Q: The target is a putative cytoplasmic protein from Thioalkalivibrio sulfidiphilus, with this sequence: MKARALELLSQHQGPDDPISMTALNAAITGETVIPWRRYDQSRITRSLITELRQEGHAIAHKPGAGGGYYMARNEDELKDTAAWFRKRAMSSLRQEAALRRISLGALIEQYQLELKEEHSTHAQD

The starting design is a 75-residue minibinder: NNPGPSIEDLPDLIDQAAEVLVALAKNPKTDPEILKEFRRRYKRAEKLIADGDDGAYEAISKVYFRARDYLEEVQ

This is the structural model for those sequences.
């Protein structure tokens, strides 16, 4: 199923040619769904998109009616999808900073130093 | 409560809700004032999603499920 999902997504490049979740899910699962109830029936397909993104495939999302998923051809076409992920990650970091009673800037600086230390440790190995 | 929906659930909920509102707009039995209220709530949910607000899932879910149920009622 994952290879089929990637093949289909690769046929839809750029924000002007997205594939809908309805079409993607039907091609992957072979199941016919009621169009306005597909959300409950597409969880497997959503999981495949997550796996493909984690493997480094540049899968973007165009929201709303007429929207769907597409392969981004460049960084500009990923920008809105990346911002969506970044905004949620930053919200979680703000909660951690508040819990620990430090600024968000201080928390980020601490994690940057930890990343540098991690790279130095791996290089010594 | 926050083990709730994964980040992937929100994009499909957004798209699904938008499709339901389009279907309602095309249905002649749709009360235009009810559709106007669903559109208002959809716009609010979009803002919460864009802001990364913790209430985003609840907002978009309510729009989708309530609009879907209404669509099935008027068909």
């Amino acid at each position: 199923m994952k290879a089929r999902a990637l093949e289909l997504l690769s046929q839809h490049q750029g924000p002007d040619d997205p594939i809908s979740m309805t079409a993607l899910n039907a091609a992957i699962t072979g199941e016919t769904v009621i169009p306005w109830r597909r959300y409950d029936q597409s969880r497997i397909t959503r999981s495949l998109i997550t796996e493909l993104r984690q493997e480094g495939h540049a899968i973007a999302h165009k929201p709303g009616a007429g929207g769907g998923y597409y392969m981004a051809r460049n960084e500009d076409e990923l920008k809105d999808t990346a911002a969506w992920f970044r905004k949620r990650a930053m919200s979680s970091l703000r909660q951690e900073a508040a819990l620990r009673r430090i600024s968000l800037g201080a928390l980020i600086e601490q994690y940057q130093l930890e990343l540098k230390e991690e790279h130095s440790t791996h290089a010594q190995d | 409560n926050n083990p709730g929906p994964s980040i992937e659930d929100l994009p499909d909920l957004i798209d699904q809700a938008a499709e339901v509102l389009v279907a309602l707009a095309k249905n002649p039995k749709t009360d235009p004032e009810i559709l106007k209220e669903f559109r208002r709530r959809y716009k609010r949910a979009e803002k919460l999603i864009a802001d990364g607000d913790d209430g985003a899932y609840e907002a978009i879910s309510k729009v989708y499920f309530r609009a879907r149920d209404y669509l099935e009622e008027v068909q």

Where on the target does it sit?

A: On a largely helical surface displaying the aromatics Trp36, Tyr39 and Trp84 among the positive charges of Arg37, Arg38 and Arg46. The binder meets it mainly through its first and third helices. All structures and binding effects here, however reasonable they look, are computed rather than measured.

Q: Each mutant is built on the incumbent, the best binder so far, and compared with it. What about Ala18 to Leu in helix 1 with Arg68 to Glu in helix 3?

A: The pair is predicted to be strongly deleterious. Ala18 sits against target Gly64 and Ala65, and Arg68 forms a salt bridge with target Asp40. The mutant cannot be placed reliably; leucine may crowd the loop, or glutamate may repel Asp40.

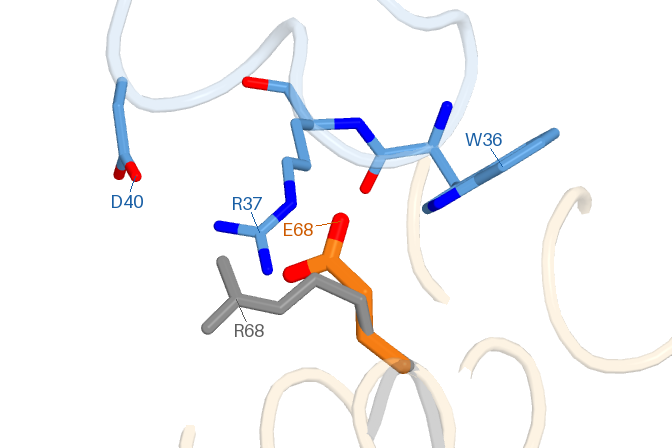
Arg68 to Glu, overlaid on the earlier pose near target Trp36, Arg37 and Asp40, with the old side chain gray, the new orange and target residues blue. These views use one predicted model apiece and draw its polar contacts as dashes; the discussion ignores those that don't recur across predictions.

Q: And Asp15 to His, in helix 1?

A: Computed binding goes down sharply. Asp15 hydrogen-bonds to target His61 and the Gly64 backbone. No dependable arrangement emerges with histidine, which suggests that its larger ring cannot stand in for the compact carboxylate.

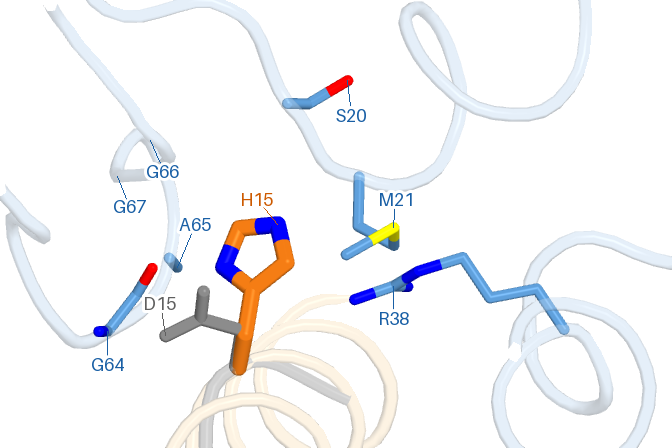
Asp15 to His, overlaid on the earlier pose near target Met21, Arg38 and Gly64.

Q: What of Ile14 to Thr, Glu19 to Arg and Tyr64 to Trp?

A: This mutant is predicted to bind much more weakly, and its placement is uncertain. In the incumbent, Ile14 grazes target Pro63 and Gly64, Glu19 pairs with target Arg38, and Tyr64 lies against target Trp36 and Tyr39. Arginine facing arginine is a plausible problem, but no mutation is isolated.

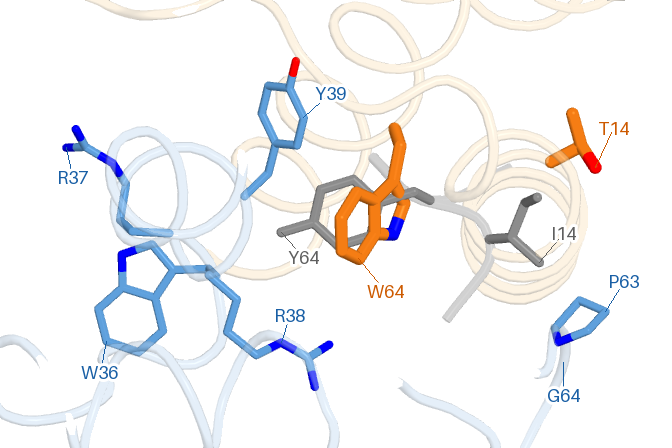
Tyr64 to Trp and Ile14 to Thr, with target Trp36, Tyr39, Pro63 and Gly64.

Q: How does Leu71 to Thr, in helix 3, fare?

A: It is predicted to diminish binding. Leu71 rests against target Trp36. The mutant has no clear fit, perhaps because the shorter, more polar threonine covers that ring poorly.

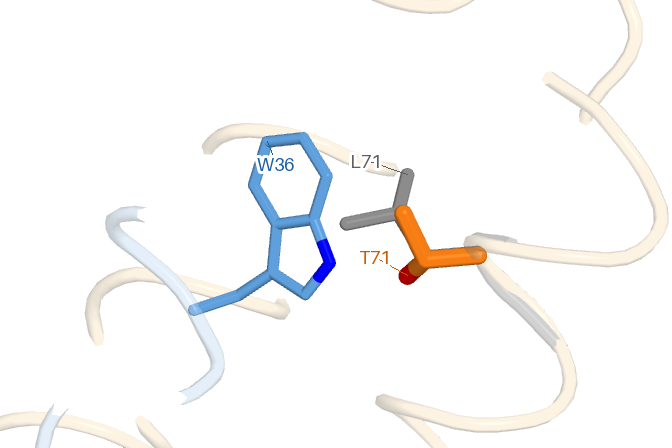
Leu71 to Thr, overlaid on the earlier pose beside target Trp36.

Q: And Asp12 to Gly, in helix 1?

A: Computed binding goes down. Asp12 forms salt bridges with target Arg38 and Arg46 and a hydrogen bond with Ser42. Glycine has no side chain to do this and tends to loosen helices, which may explain why the complex becomes poorly defined.

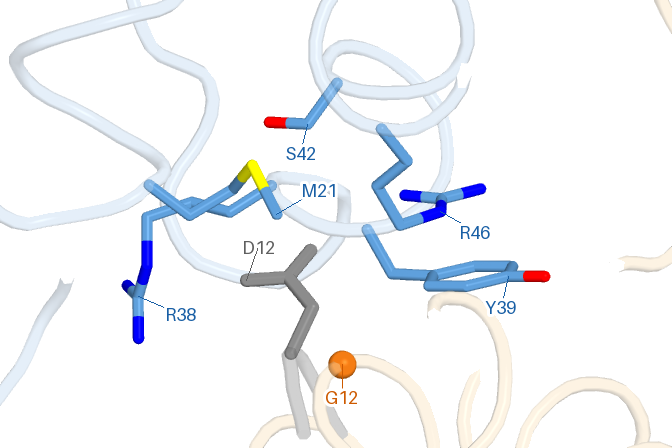
Asp12 to Gly, with target Arg38, Ser42 and Arg46.

Q: What about Glu8 to Met, Leu13 to Pro and Gln75 to Lys?

A: Together they are predicted to be highly deleterious, leaving no trustworthy binding geometry. Originally Glu8 hydrogen-bonds to target Thr50, Leu13 touches target Tyr39, and the terminal Gln75 touches target Trp36. Proline could disrupt helix 1, though the other mutations may contribute.

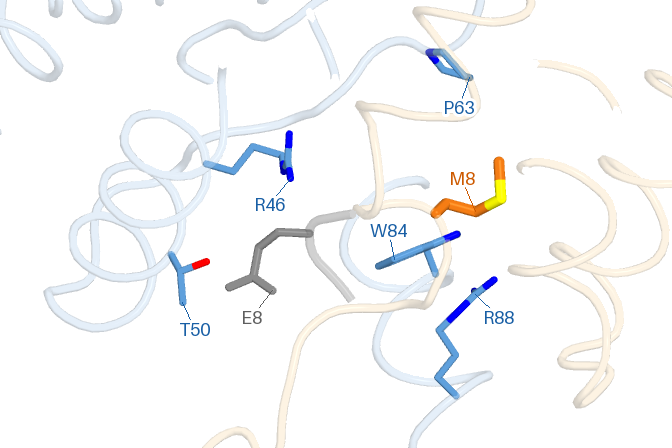
Glu8 to Met, overlaid on the earlier pose near target Arg46 and Thr50.

Q: And Asp12 to Glu?

A: It is predicted to boost binding, and becomes the incumbent. Glu12 keeps the salt bridge to target Arg38 and gains a hydrogen bond to Tyr69, while giving up the Arg46 bridge and the Ser42 bond. Binder Asp15 also loses its bond to target His61. The same charge with a longer reach may suit this spot, although the contacts show no obvious net gain.

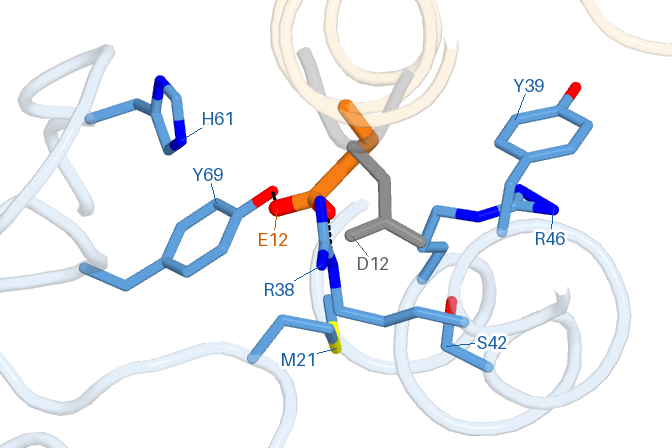
Asp12 to Glu, with target Met21, Arg38, Arg46 and Tyr69.

Q: What follows from Glu8 to Asn, Glu12 to Asp and Asp54 to Ser?

A: Computed binding falls steeply, with no settled placement. The incumbent's Glu8 pairs with target Arg53, Glu12 bonds to target Tyr69, and the loop residue Asp54 bonds to target Ser91 and Gln95. Removing acids near a basic surface while shortening residue 12 may all be costly.

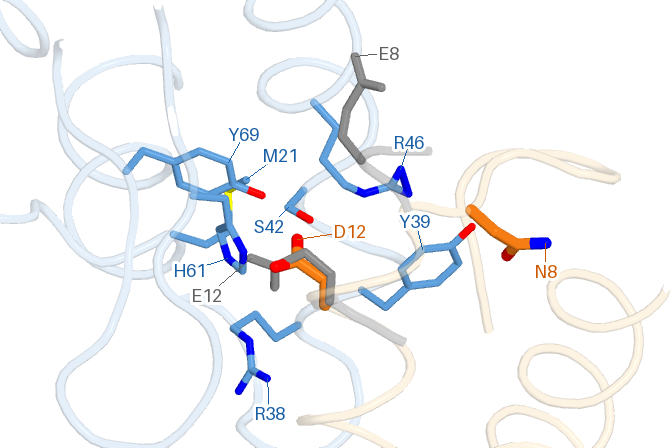
Glu12 to Asp and Glu8 to Asn, overlaid on the earlier pose near target Arg38, Arg46 and Tyr69.

Q: How about Pro11 to His, Ala56 to Met and Tyr64 to Phe?

A: This mutant is predicted to bind more tightly, so all three carry forward. In helix 1, His11 keeps proline's contact with target His61 and adds Trp84. In helix 3, Met56 only brushes target Arg88, as alanine does, and Phe64 loses tyrosine's hydrogen bonds to target Asp40 and the Trp36 backbone. The new ring at 11 might help, but the credit cannot be divided.

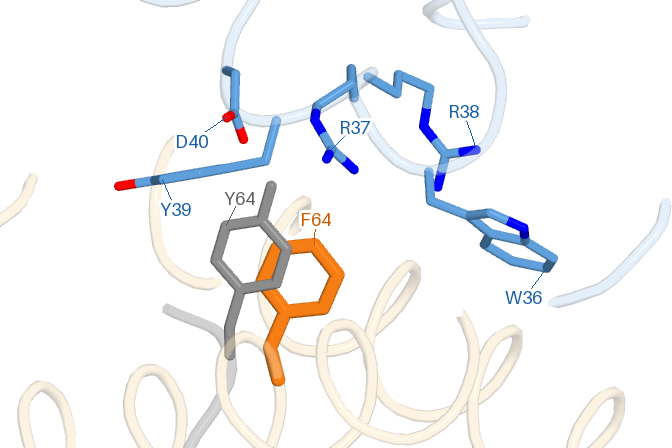
Tyr64 to Phe, with target Trp36, Tyr39 and Asp40.

Q: And Tyr57 to Glu with Phe64 to Trp, both in helix 3?

A: They are predicted to diminish binding greatly. Residue 57 has no lasting target contact either way. Trp64 lies against target Trp36, but binder Ala23 loses that ring and Glu12 loses its bond to target Tyr69. Both mutants containing Trp64 fare badly, hinting at excess bulk without proving it.

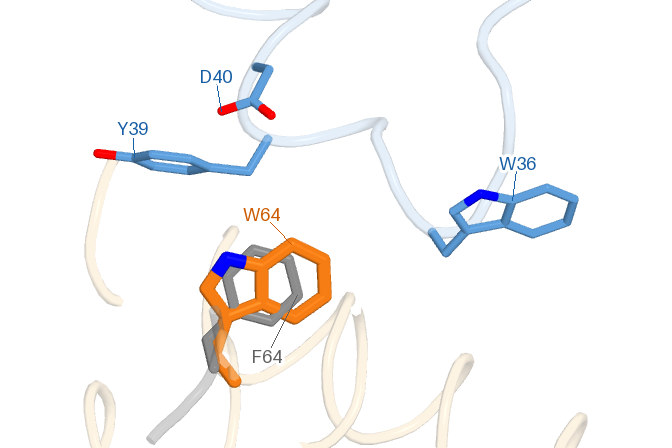
Phe64 to Trp, with target Trp36, Tyr39 and Asp40.

Q: What does Glu8 to Gln do?

A: It is predicted to be strongly deleterious. Glutamine keeps the hydrogen bond to target Thr50 and the contacts with Arg46 and Ile49, but loses the salt bridge to Arg53. Since the shape hardly changes, negative charge appears to matter at this end of helix 1.

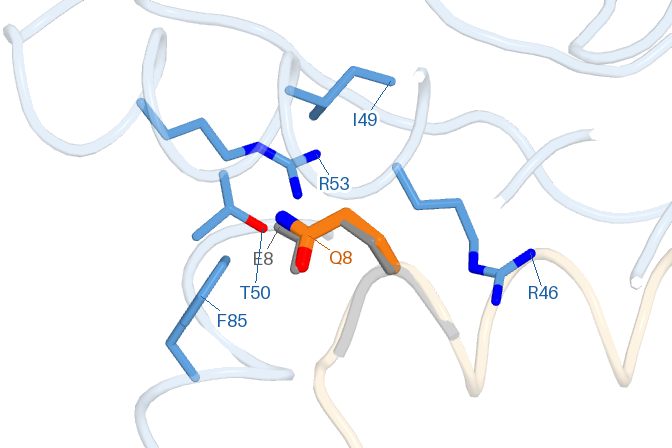
Glu8 to Gln, with target Arg46, Ile49, Thr50 and Arg53.

Q: And Glu8 to Lys, Leu71 to Tyr and Glu72 to Arg?

A: Computed binding drops a long way, and the mutant's position is unresolved. Glu8 and Glu72 pair with target Arg53 and Arg37 respectively, so reversing their charges probably brings repulsion. Tyrosine might also disturb Leu71's fit against target Trp36.

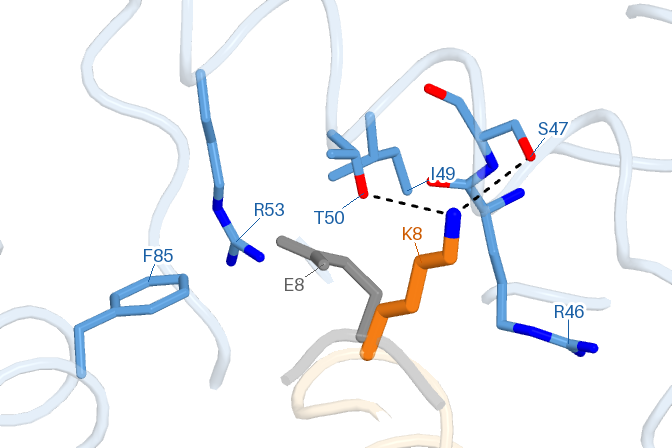
Glu8 to Lys, with target Arg46, Thr50 and Arg53.

Q: What about Asp15 to Asn with Val20 to Ile?

A: The mutant is predicted to bind far more weakly, without a reliable docking arrangement. Asp15 bonds to target His61 again in this incumbent, and Val20 touches target Trp36. Along with the histidine result, this suggests position 15 needs its acid, though isoleucine's bulk could contribute.

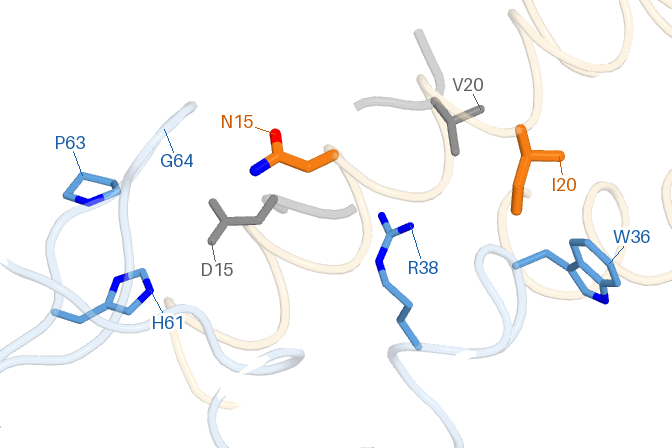
Asp15 to Asn and Val20 to Ile, with target Trp36, His61 and Gly64.

Q: And Leu10 to Lys with Arg68 to Tyr?

A: Computed binding goes down markedly. Lys10 retains leucine's contact with target Trp84 but brings positive charge near Arg88. Tyr68 still touches target Trp36, yet lacks arginine's hydrogen bond to that residue's backbone and its salt bridge to Asp40. Either change could be responsible.

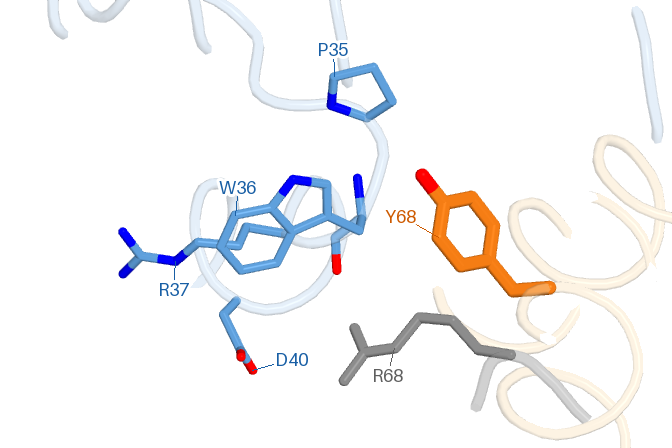
Arg68 to Tyr, with target Trp36, Arg37 and Asp40.

Q: How do Gln16 to Lys and Arg68 to Val fare?

A: They are predicted to be very deleterious, and the binder shifts. Gln16 hydrogen-bonds to the backbone of target Arg38 and Tyr39, whereas lysine bonds to that of Arg37. Val68 stays against target Trp36 but loses arginine's polar links. Those directional bonds may help keep the helices aligned on the site.

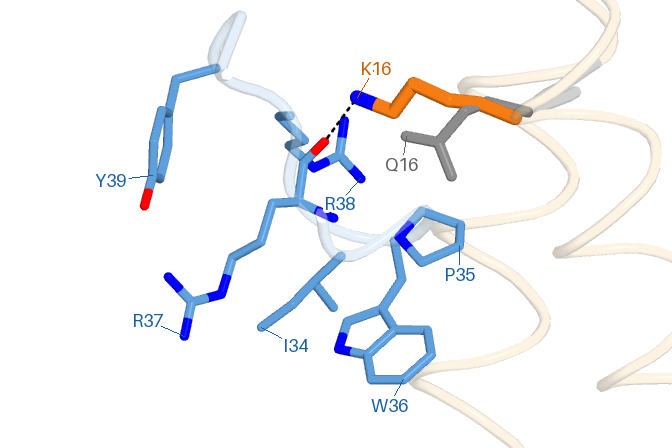
Gln16 to Lys, with target Pro35, Arg37, Arg38 and Tyr39.

Q: What of Gln16 to Asn with Glu19 to Pro?

A: Much weaker binding is predicted. The shorter Asn16 touches target Arg38 without glutamine's backbone bonds, and Pro19 gives up the salt bridge to that arginine. Proline may also distort helix 1.

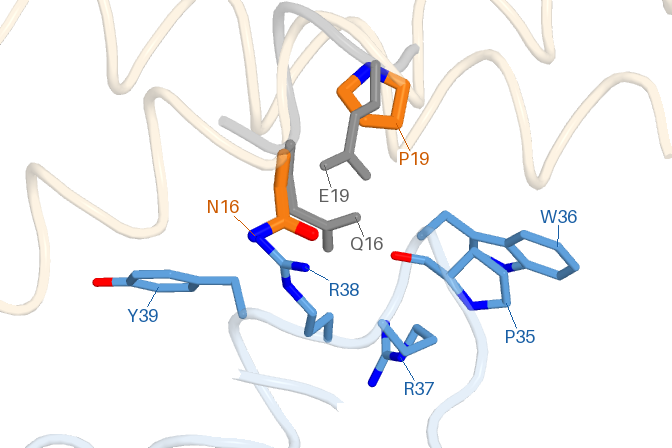
Gln16 to Asn and Glu19 to Pro, with target Trp36, Arg38 and Tyr39.

Q: And Glu8 to Asp with Ile14 to Glu?

A: The pair is predicted to be beneficial, and both mutations enter the incumbent. Asp8 preserves the salt bridge to target Arg53 and hydrogen-bonds to Tyr69 in place of Thr50. Glu14 loses isoleucine's contact with target Trp84 and finds no stable partner. This fits a preference for acid at position 8, but neither mutation is assessed alone.

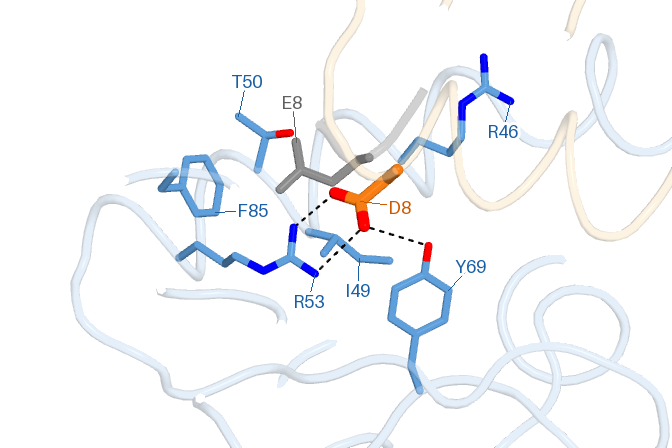
Glu8 to Asp, with target Thr50, Arg53 and Tyr69.

Q: What about Leu10 to Lys by itself?

A: It is predicted to be neutral, and Leu10 stays. Both side chains lie against target Trp84, lysine presumably through its hydrocarbon stem. That points toward Arg68 to Tyr as the costly half of the earlier pair, although the incumbent differs.

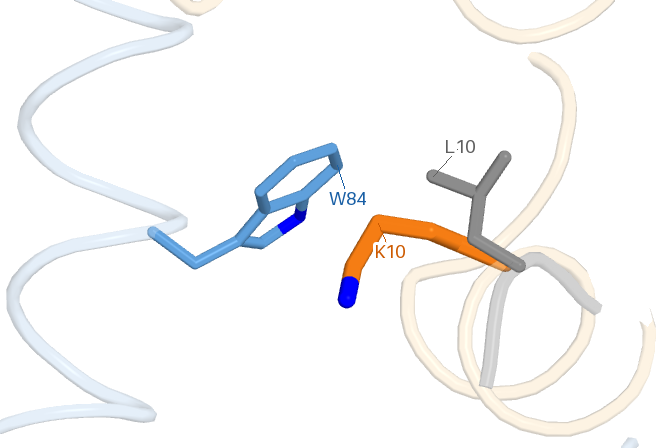
Leu10 to Lys, with target Trp84.

Q: And Tyr57 to Phe?

A: Computed binding is about the same, so Tyr57 remains. In this incumbent it hydrogen-bonds to target Tyr39, which phenylalanine merely skims. That hydroxyl apparently contributes little.

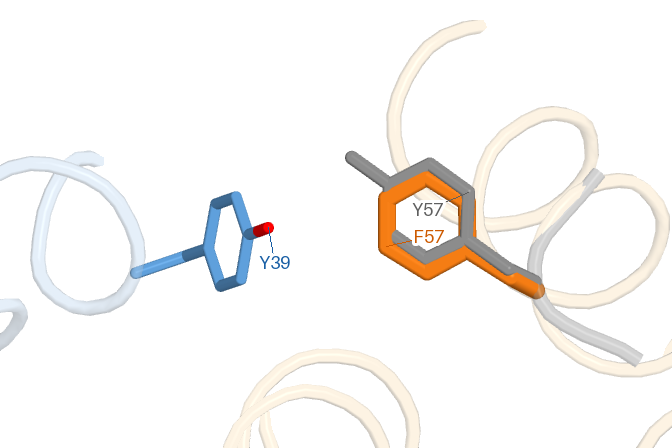
Tyr57 to Phe, with target Tyr39.

Q: Which design is best overall?

A: The one carrying Asp8, His11, Glu12, Glu14, Met56 and Phe64. It is predicted to bind far more tightly than the start, with a confidently modelled interface. Its sequence is: NNPGPSIDDLHELEDQAAEVLVALAKNPKTDPEILKEFRRRYKRAEKLIADGDDGMYEAISKVFFRARDYLEEVQ

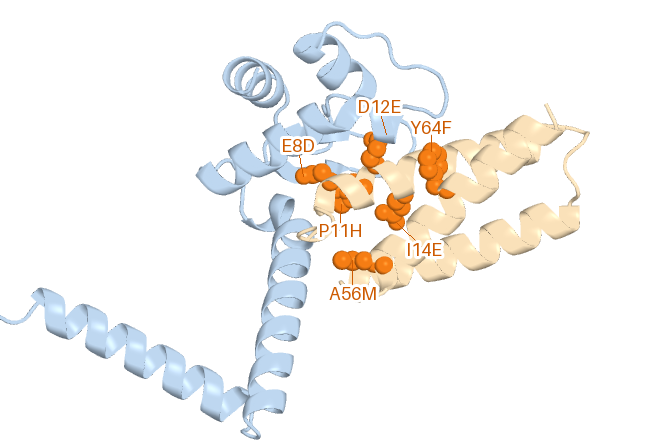
The final complex, with the target pale blue, the binder pale orange and side chains that differ from the start as orange spheres.

Q: What does this target want from a binder?

A: The predictions favor acids along helix 1: one at position 8 for target Arg53, glutamate at 12 for target Arg38, and aspartate at 15 for target His61 and Gly64. Single mutations support these choices, as well as leucine at 71 against target Trp36. Combined mutations suggest, less firmly, keeping binder Gln16 and Arg68 for their bonds to the target backbone, and Glu19 and Glu72 opposite target arginines. Binder position 10 tolerates lysine, and 57 tolerates phenylalanine.

The predictions disfavor neutralizing or reversing the interface acids and putting a small polar residue at 71. On evidence from combinations only, they also argue against tryptophan at 64 and proline at 13 or 19, within helix 1.